The surface this nanobody covers, on a transcriptional repressor from Bacteroidota, is largely helical. It combines side chains from the helices near the N-terminus with a short leucine, cysteine, serine, proline and glutamate stretch further along the chain, so greasy patches sit beside charged groups.

Target sequence: MSGQEKTKQYLRARKLKATPIRVELMQLFKDNGAALPYSDIQKNLSSYDRVTLYRTINALIDNGIVHKASTSGDEVYYALCSPECSNQCHHHEHIHFKCTKCNEVSCVQAQQSFEINIPGYQIDELSIEVKGMCKKCLV

Starting nanobody: EVQLVESGGGLVQAGGSLGLSCSASGLTFSHYTMGWYRQAPGKQREFVARILSSGSTDYADTVKGRFTISRDNAKNTVYLQMNSLKPEDTAVYYCSSLLGYIFEYWGQGTLVTVSS

The predicted pose of the binder on its target:
Amino acid sequence: MSGQEKTKQYLRARKLKATPIRVELMQLFKDNGAALPYSDIQKNLSSYDRVTLYRTINALIDNGIVHKASTSGDEVYYALCSPECSNQCHHHEHIHFKCTKCNEVSCVQAQQSFEINIPGYQIDELSIEVKGMCKKCLV
Amino acid sequence: EVQLVESGGGLVQAGGSLGLSCSASGLTFSHYTMGWYRQAPGKQREFVARILSSGSTDYADTVKGRFTISRDNAKNTVYLQMNSLKPEDTAVYYCSSLLGYIFEYWGQGTLVTVSS
């Protein structure tokens, strides 16, 4: 089964229309694998205007298919949601690593869990952005 | 088209060792989480081991310490080294690849039989 067919099935199973732009965006994530900055999305889907691209990205975010993977830099990075990113935390911990040499953004797991307690507050989500040099660039 | 092809299955005596490999094509291998699952006759498929694109590994409790998963991104291949095999390890072993929640692919499986 092709990636486009898998995408259409997945979208329809979540009661979303498998519009051409949604399928194309999902294929772009499939082909690149890593988190993508908005500029790369726009470049590869240049036949669509900016409003349509943002609406599409936001629809996928709202439905738990895509998430913001880096927001601290010059532009937002987006990535596919993945069980490897969140399955140990179940609802609270996302660690994204940005390599300062190759600029790749990836979901990683720490060897130790973080335990953060803020007295008097309920924490619903913890999102951690770490910067440094990735394994590939350290060699 | 994505294809995952397992090899290395066979008959081995209890206490022995066996190495499985899975060759992948039609995908950007270095970006996928690769894994091994197994299915014994009459049972549901169960998780064995996985190796993330980062190189981090995770194992089922039943195989921890005996099995080792590894990957060679230059060869688009994932491996499962199985040591100290037990009759209860007898199963069809399946290679899997996963990107996100959607792009999941499976191999045909390779039979491992551990005799006492």
């Amino acid at each position: 089964m092709s990636g486009q067919e898998k995408t259409k099935q997945y979208l329809r199973a979540r009661k979303l229309k498998a519009t051409p732009i949604r399928v194309e965006l999902m294929q772009l994530f499939k082909d690149n694998g890593a988190a993508l900055p908005y500029s790369d999305i726009q470049k590869n889907l240049s036949s669509y205007d900016r409003v349509t691209l943002y609406r599409t990205i936001n629809a996928l975010i709202d439905n738990g298919i895509v998430h913001k993977a880096s927001t601290s830099g010059d532009e937002v990075y987006y990535a596919l949601c993945s069980p490897e990113c969140s399955n140990q935390c179940h609802h609270h911990e996302h660690i994204h690593f940005k390599c300062t040499k190759c600029n790749e953004v990836s979901c990683v797991q720490a060897q130790q869990s973080f335990e953060i307690n803020i007295p008097g507050y309920q924490i619903d989500e913890l999102s951690i952005e770490v910067k440094g040099m990735c394994k590939k660039c350290l060699v | 088209e994505v294809q995952l092809v397992e090899s290395g299955g066979g008959l081995v005596q209890a206490g022995g060792s066996l190495g499985l490999s899975c060759s992948a094509s039609g995908l950007t291998f270095s970006h996928y989480t690769m894994g091994w699952y197994r299915q014994a006759p009459g049972k549901q498929r169960e998780f064995v081991a996985r190796i993330l694109s980062s190189g981090s590994t995770d194992y089922a409790d039943t195989v921890k310490g005996r099995f080792t998963i590894s990957r060679d991104n230059a060869k688009n291949t994932v491996y499962l080294q199985m040591n100290s095999l037990k009759p209860e390890d007898t199963a069809v072993y399946y290679c899997s690849s996963l990107l996100g929640y959607i792009f999941e692919y499976w191999g045909q499986g390779t039979l491992v039989t551990v005799s006492s």

All structures and binding outcomes here come from computation, and none has been measured. Residues are numbered sequentially along each chain, without an antibody scheme.

At the start, the binder's CDR3 loop makes most of the contacts, with help from CDR1 and CDR2. Each candidate is built on the best design so far, the incumbent, and compared with it.

## Positions 50 and 98

What does R50S/L98F do for the starting design? The pair is predicted to be deleterious and is dropped. In CDR2, R50 has no lasting contact with the target, while L98 in CDR3 rests against target P83. The candidate cannot be placed reliably on the target, so contacts cannot say which edit is responsible.

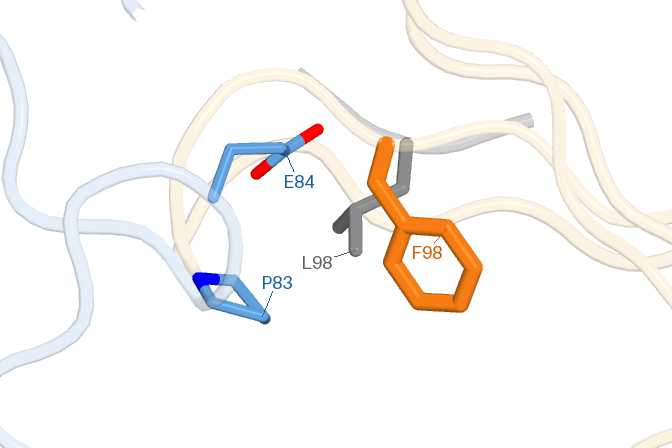
L98F beside target P83 and E84, with the old side chain in gray, the new one in orange and target residues in blue. Each close-up shows one of several predicted models, with close polar atoms joined by dashes; some don't hold up in repeat predictions, and the text doesn't count them.

## Positions 99 and 105

How does L99F/Y105A fare in CDR3? It is predicted to be strongly deleterious, and the starting design stays. L99 lies against target K30, G33 and L80, and Y105 against target K6. No dependable binding arrangement emerges for the candidate. Phenylalanine might crowd the first site and alanine leave the second uncovered, but their effects cannot be separated.

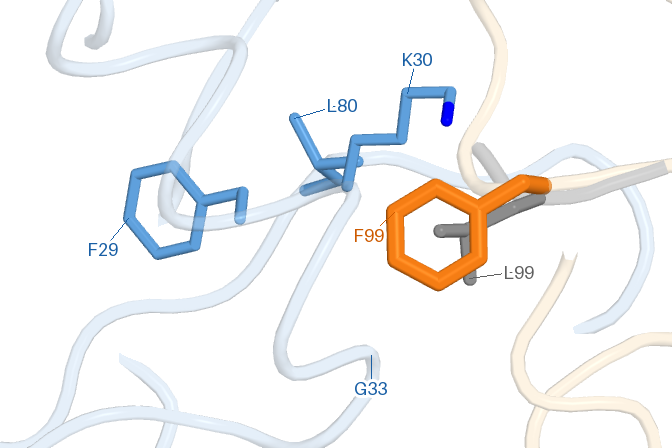
L99F, overlaid on the earlier design's pose, near target F29, K30, G33 and L80.

## Two tryptophans

What happens with Y32W/L52W? The prediction is beneficial, and both edits enter the incumbent. In CDR1, Y32 only grazes target K30, whereas W32 packs against it. In CDR2, W52 keeps the leucine's contact with target E84 and adds target P83.

Elsewhere, the backbone of binder S54 gains a hydrogen bond to target E84, and binder Y105 reaches target K30. Broad rings plausibly suit proline and the hydrocarbon stem of lysine, though neither tryptophan can be credited alone.

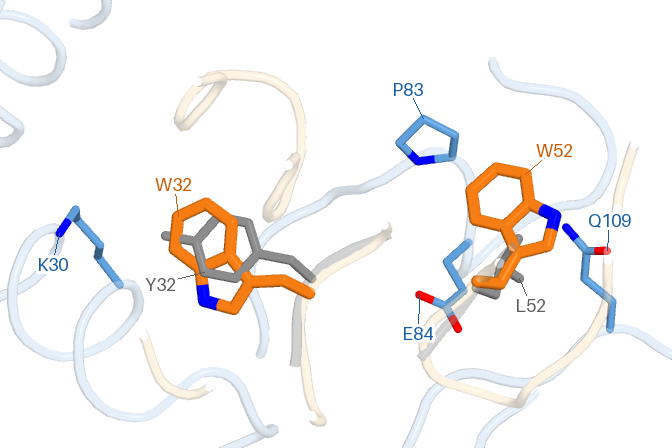
Y32W and L52W with target K30, P83, E84 and Q109.

## Methionine at 102

What comes of I102M? This CDR3 edit is predicted to be beneficial and is carried forward. In the incumbent, I102 touches target Y10 and M26. Methionine keeps both and also meets target K6 and T7. Its flexible, nonpolar chain may settle into this patch more comfortably than isoleucine does.

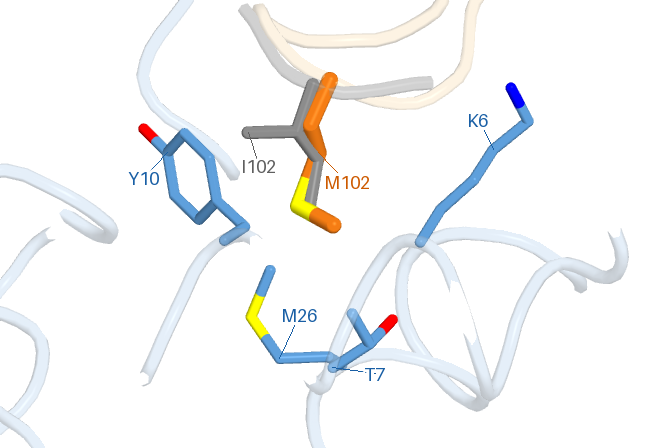
I102M among target K6, T7, Y10 and M26.

## Lysine at 53

Does S53K suit CDR2? It is predicted to be highly deleterious and is discarded. S53 hydrogen-bonds to target E84, and with lysine there the complex has no trustworthy model. A positive charge near glutamate sounds attractive, but a long side chain probably cannot reproduce serine's short-range bond.

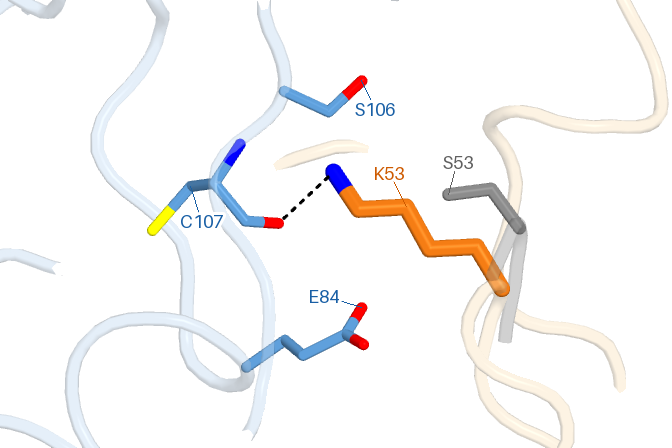
S53K near target E84, S106 and C107.

## Positions 100 and 103

Where does G100D/F103L leave the design? Far behind the incumbent: these CDR3 edits are predicted to be strongly deleterious. G100 skims the target from L80 to P83, and F103 lies against target M26, K30 and L80. The candidate's placement is uncertain. Aspartate may put charge where there is little room, or leucine may fill the ring's space poorly.

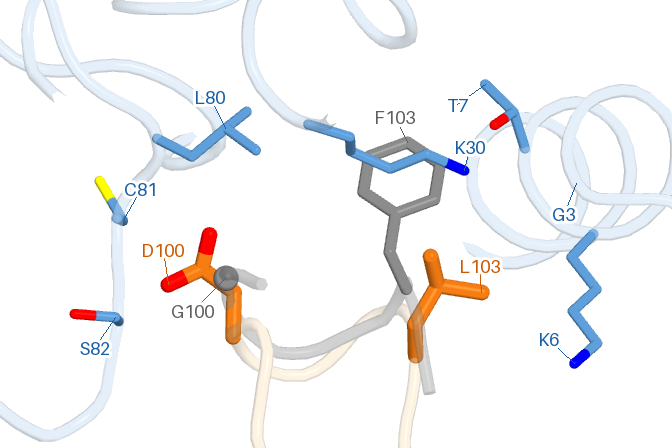
G100D and F103L with target G3, K6, T7, K30, L80, C81 and S82.

## Positions 53 and 103

What about S53R/F103Y? A large deleterious effect is predicted, so neither edit is kept. They alter both the serine that bonds to target E84 and the ring that covers target M26, K30 and L80. Without a reliable model of the new complex, either could be to blame.

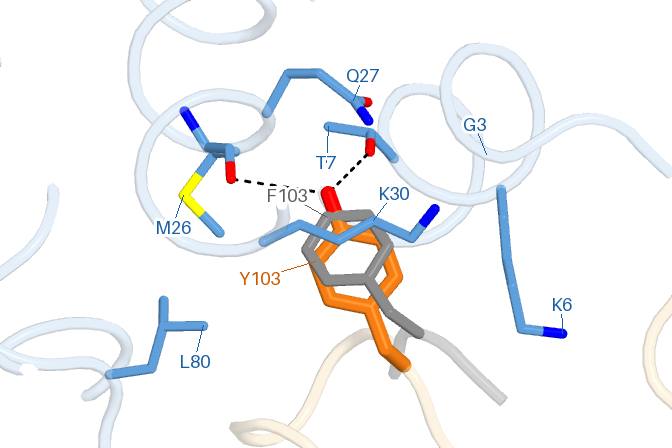
F103Y amid target G3, K6, T7, M26, Q27, K30 and L80.

## Tyrosine alone at 103

How does F103Y do by itself? It too is predicted to be strongly deleterious, and phenylalanine stays. Tyrosine adds only a hydroxyl to the ring that meets target M26, K30 and L80, yet the binder no longer finds a convincing position. A likely reason is the cost of burying a polar group among nonpolar atoms without a hydrogen-bond partner.

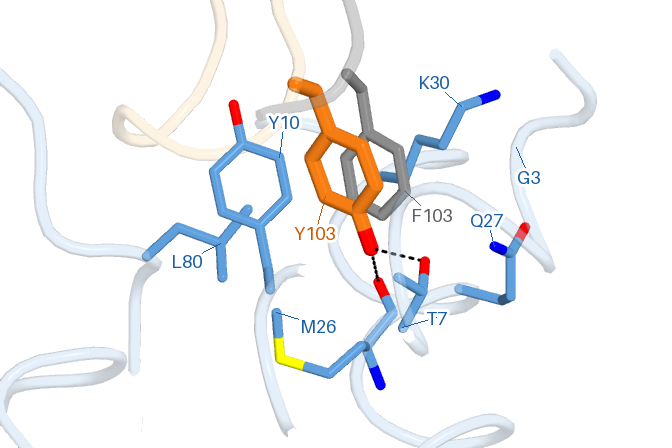
F103Y with target G3, T7, Y10, M26, Q27, K30 and L80.

## Asparagine at 105

What is the effect of Y105N, at the end of CDR3? The edit is predicted to be deleterious and is left behind. Y105 leans on target K6 and K30, while asparagine makes no consistent contact. Binder H31 gains a hydrogen bond to the backbone of target N32, but that apparently does not repay the loss of a ring against the lysines.

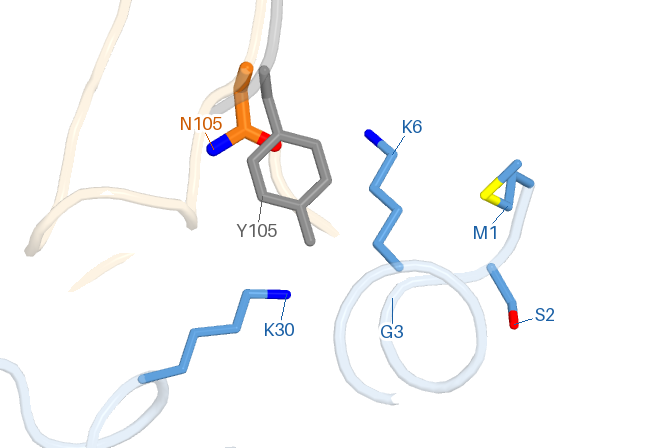
Y105N near target M1, S2, G3, K6 and K30.

## Positions 52 and 100

How does W52D/G100S compare? The pair comes out as severely deleterious in the prediction, and the incumbent holds. W52 covers target P83 and E84, and G100 brushes the target's L80 to P83 stretch. The new contacts cannot be established. Aspartate could repel target E84 as well as giving up packing, and serine could be cramped where glycine fits.

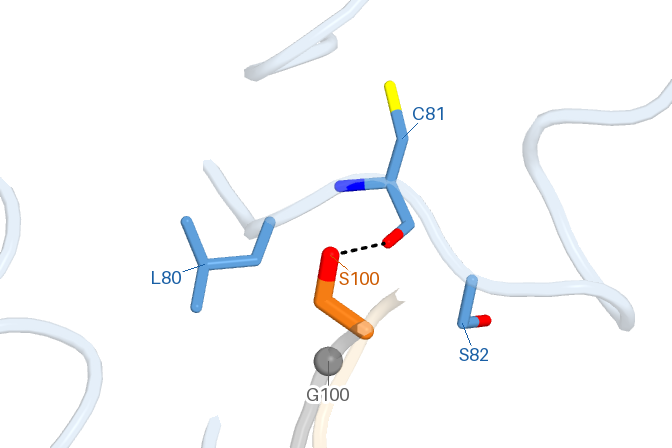
G100S beside target L80, C81 and S82.

## Positions 28 and 103

What does T28H/F103Q bring? It is predicted to be strongly deleterious and is not adopted. T28 in CDR1 touches target N32, and F103 sits on target M26, K30 and L80. The candidate has no credible bound structure. A polar glutamine would plausibly suit that greasy site badly, although the histidine may contribute.

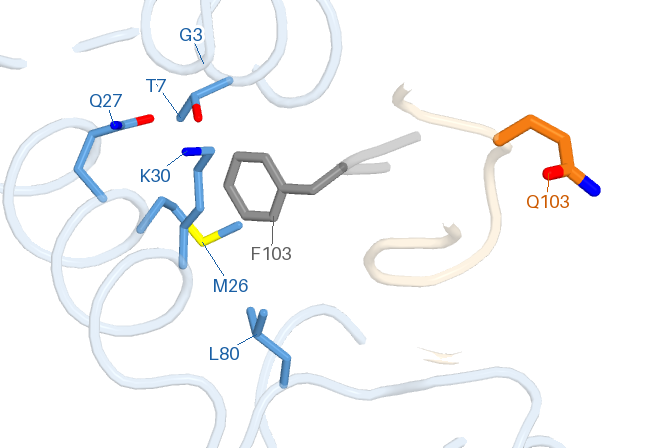
F103Q, superimposed on the earlier design's pose, with target G3, T7, M26, Q27, K30 and L80.

## Serine at 52

How does CDR2 respond to W52S? The predicted effect is deleterious by a wide margin, so tryptophan remains. Serine still touches target E84 but loses target P83. Binder T33 gains a hydrogen bond to target E84, and binder S54 meets target V108. These additions seem to be worth much less than a large side chain over the proline.

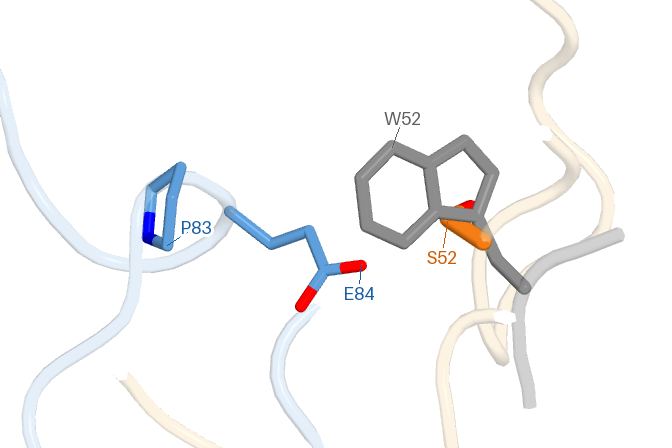
W52S next to target P83 and E84.

## Positions 33 and 103

What follows from T33F/F103Y? This candidate is predicted to be highly deleterious and is set aside. T33 in CDR1 has only a glancing contact with target E84, F103 occupies the site by target M26, K30 and L80, and the edited binder cannot be positioned with confidence. Since F103Y does so poorly alone, little can be learned about T33F.

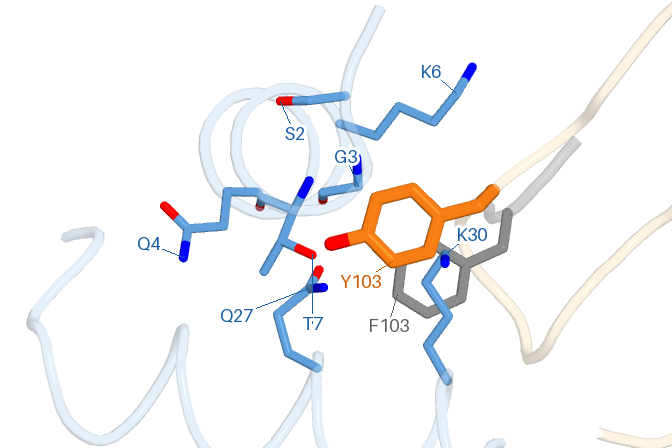
F103Y, placed on the earlier design's pose, near target S2, G3, Q4, K6, T7, Q27 and K30.

## Positions 31 and 101

Does H31I/Y101M shift the balance? It is predicted to be strongly deleterious, leaving the incumbent in place. H31 in CDR1 contacts target G33 and A34 and hydrogen-bonds to target E104. Y101 in CDR3 lies along target C81, S82 and P83, bonding to the backbone of that serine. Neither new side chain can supply such a hydrogen bond, which may matter, but the new complex is too uncertain to interpret.

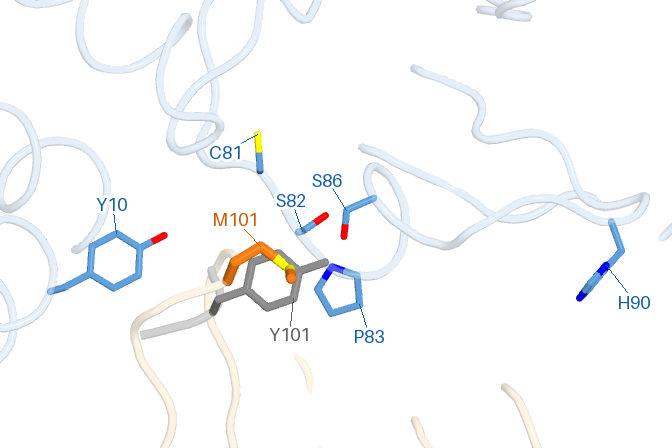
Y101M with target Y10, C81, S82, P83, S86 and H90.

## Positions 100 and 101

What do the neighboring edits G100R/Y101G do? Together they are predicted to be severely deleterious, and both are dropped. The original glycine and tyrosine run alongside target C81 to P83, and no reliable arrangement is found for their replacements. Arginine may add bulk where the loop passes close, while the new glycine removes a packing ring and could loosen CDR3.

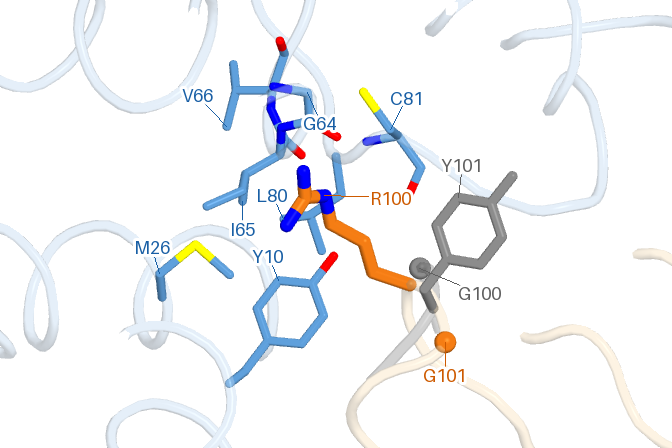
G100R and Y101G, overlaid on the earlier design's pose, with target Y10, M26, G64, I65, V66, L80 and C81.

## Valine at 105

How does Y105V turn out? The prediction is strongly deleterious, so tyrosine is retained. Its ring spans target K6 and K30, whereas the valine candidate has no well-defined binding position. Taken with Y105N, this suggests that the site needs reach and a flat face, which neither short side chain offers.

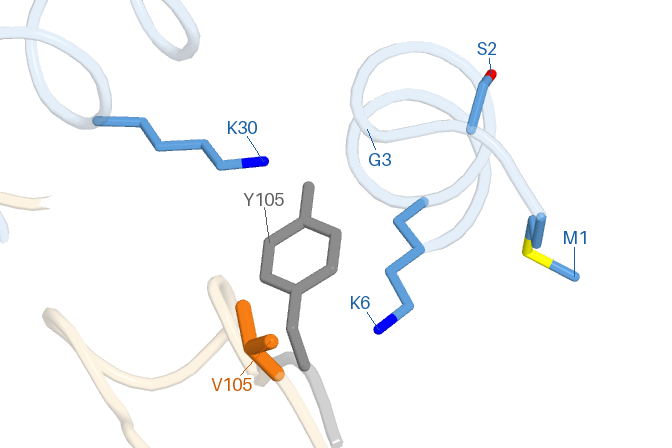
Y105V beside target M1, S2, G3, K6 and K30.

## Positions 26 and 102

What is the result of G26D/M102V? The pair is predicted to be strongly beneficial and becomes part of the incumbent. Binder position 26, in CDR1, makes no stable target contact as glycine or aspartate. V102 keeps methionine's contacts with target K6, Y10 and M26 but gives up target T7.

The new contacts appear at binder E1, in the framework, which packs against target S2, hydrogen-bonds to the backbone of target G3 and forms a salt bridge with target K30. The edits may help the binder's N-terminus settle, but their own contacts do not explain the gain, and neither is tested alone.

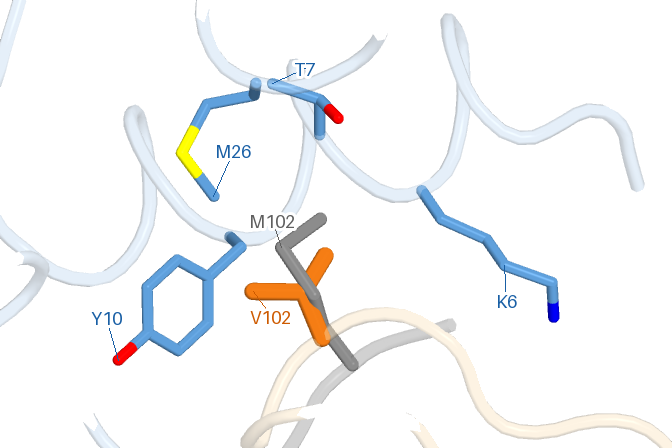
M102V among target K6, T7, Y10 and M26.

## Serine at 101

What does Y101S change? It is predicted to be strongly deleterious and is not kept. In the incumbent, Y101 lies against target Y10, C81, S82 and P83. Serine retains the last two and hydrogen-bonds to the backbone of target C81 through both its backbone and its side chain, but loses target Y10.

Binder T28 and H31 gain bonds to the backbones of target D31 and N32, respectively, and contact with target A34 passes from binder H31 to L99. Meanwhile, binder W52 comes away from target P83 and E84. The added hydrogen bonds appear unable to replace the lost aromatic packing.

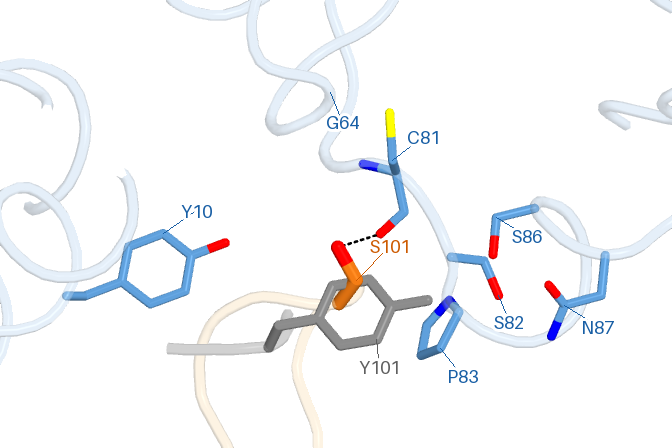
Y101S with target Y10, G64, C81, S82, P83, S86 and N87.

## What this target wants

The best design carries G26D/Y32W/L52W/I102V and is predicted to bind far better than the start, with a confidently modelled interface.

Its sequence: EVQLVESGGGLVQAGGSLGLSCSASDLTFSHWTMGWYRQAPGKQREFVARIWSSGSTDYADTVKGRFTISRDNAKNTVYLQMNSLKPEDTAVYYCSSLLGYVFEYWGQGTLVTVSS

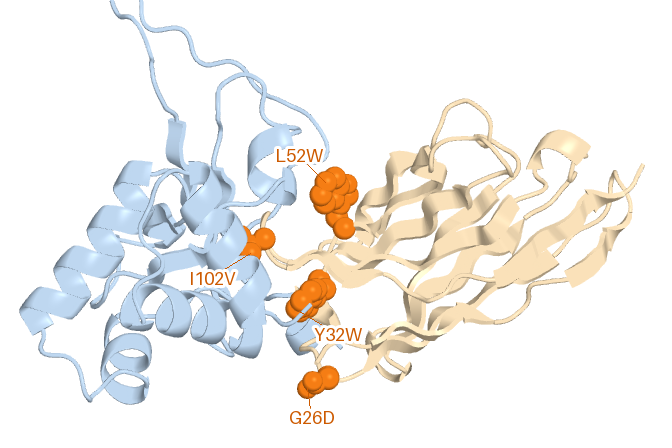
The whole final complex, with the target in pale blue, the binder in pale orange and side chains that differ from the start as orange spheres.

The predictions favor an interface carried by nonpolar and aromatic side chains in CDR3. Binder F103 covers target G3, M26, K30 and L80, Y101 lies along target Y10 and C81 to P83, and Y105 meets target K6 and K30. Leucines at binder positions 98 and 99 support them. Position 102 takes a nonpolar side chain, with valine doing best in the company of D26.

Outside CDR3, the predictions favor binder W52 over target P83 and E84, together with W32 against target K30, and a small hydrogen-bonding serine at 53. Binder E1 adds a salt bridge to target K30.

They argue against polar groups at binder position 103, long basic residues at 53, and small replacements for the rings at 52, 101 and 105. Keeping glycine at 100 is the cautious choice, although it is only ever changed alongside another edit. On this surface, extra hydrogen bonds are not expected to make up for a lost ring.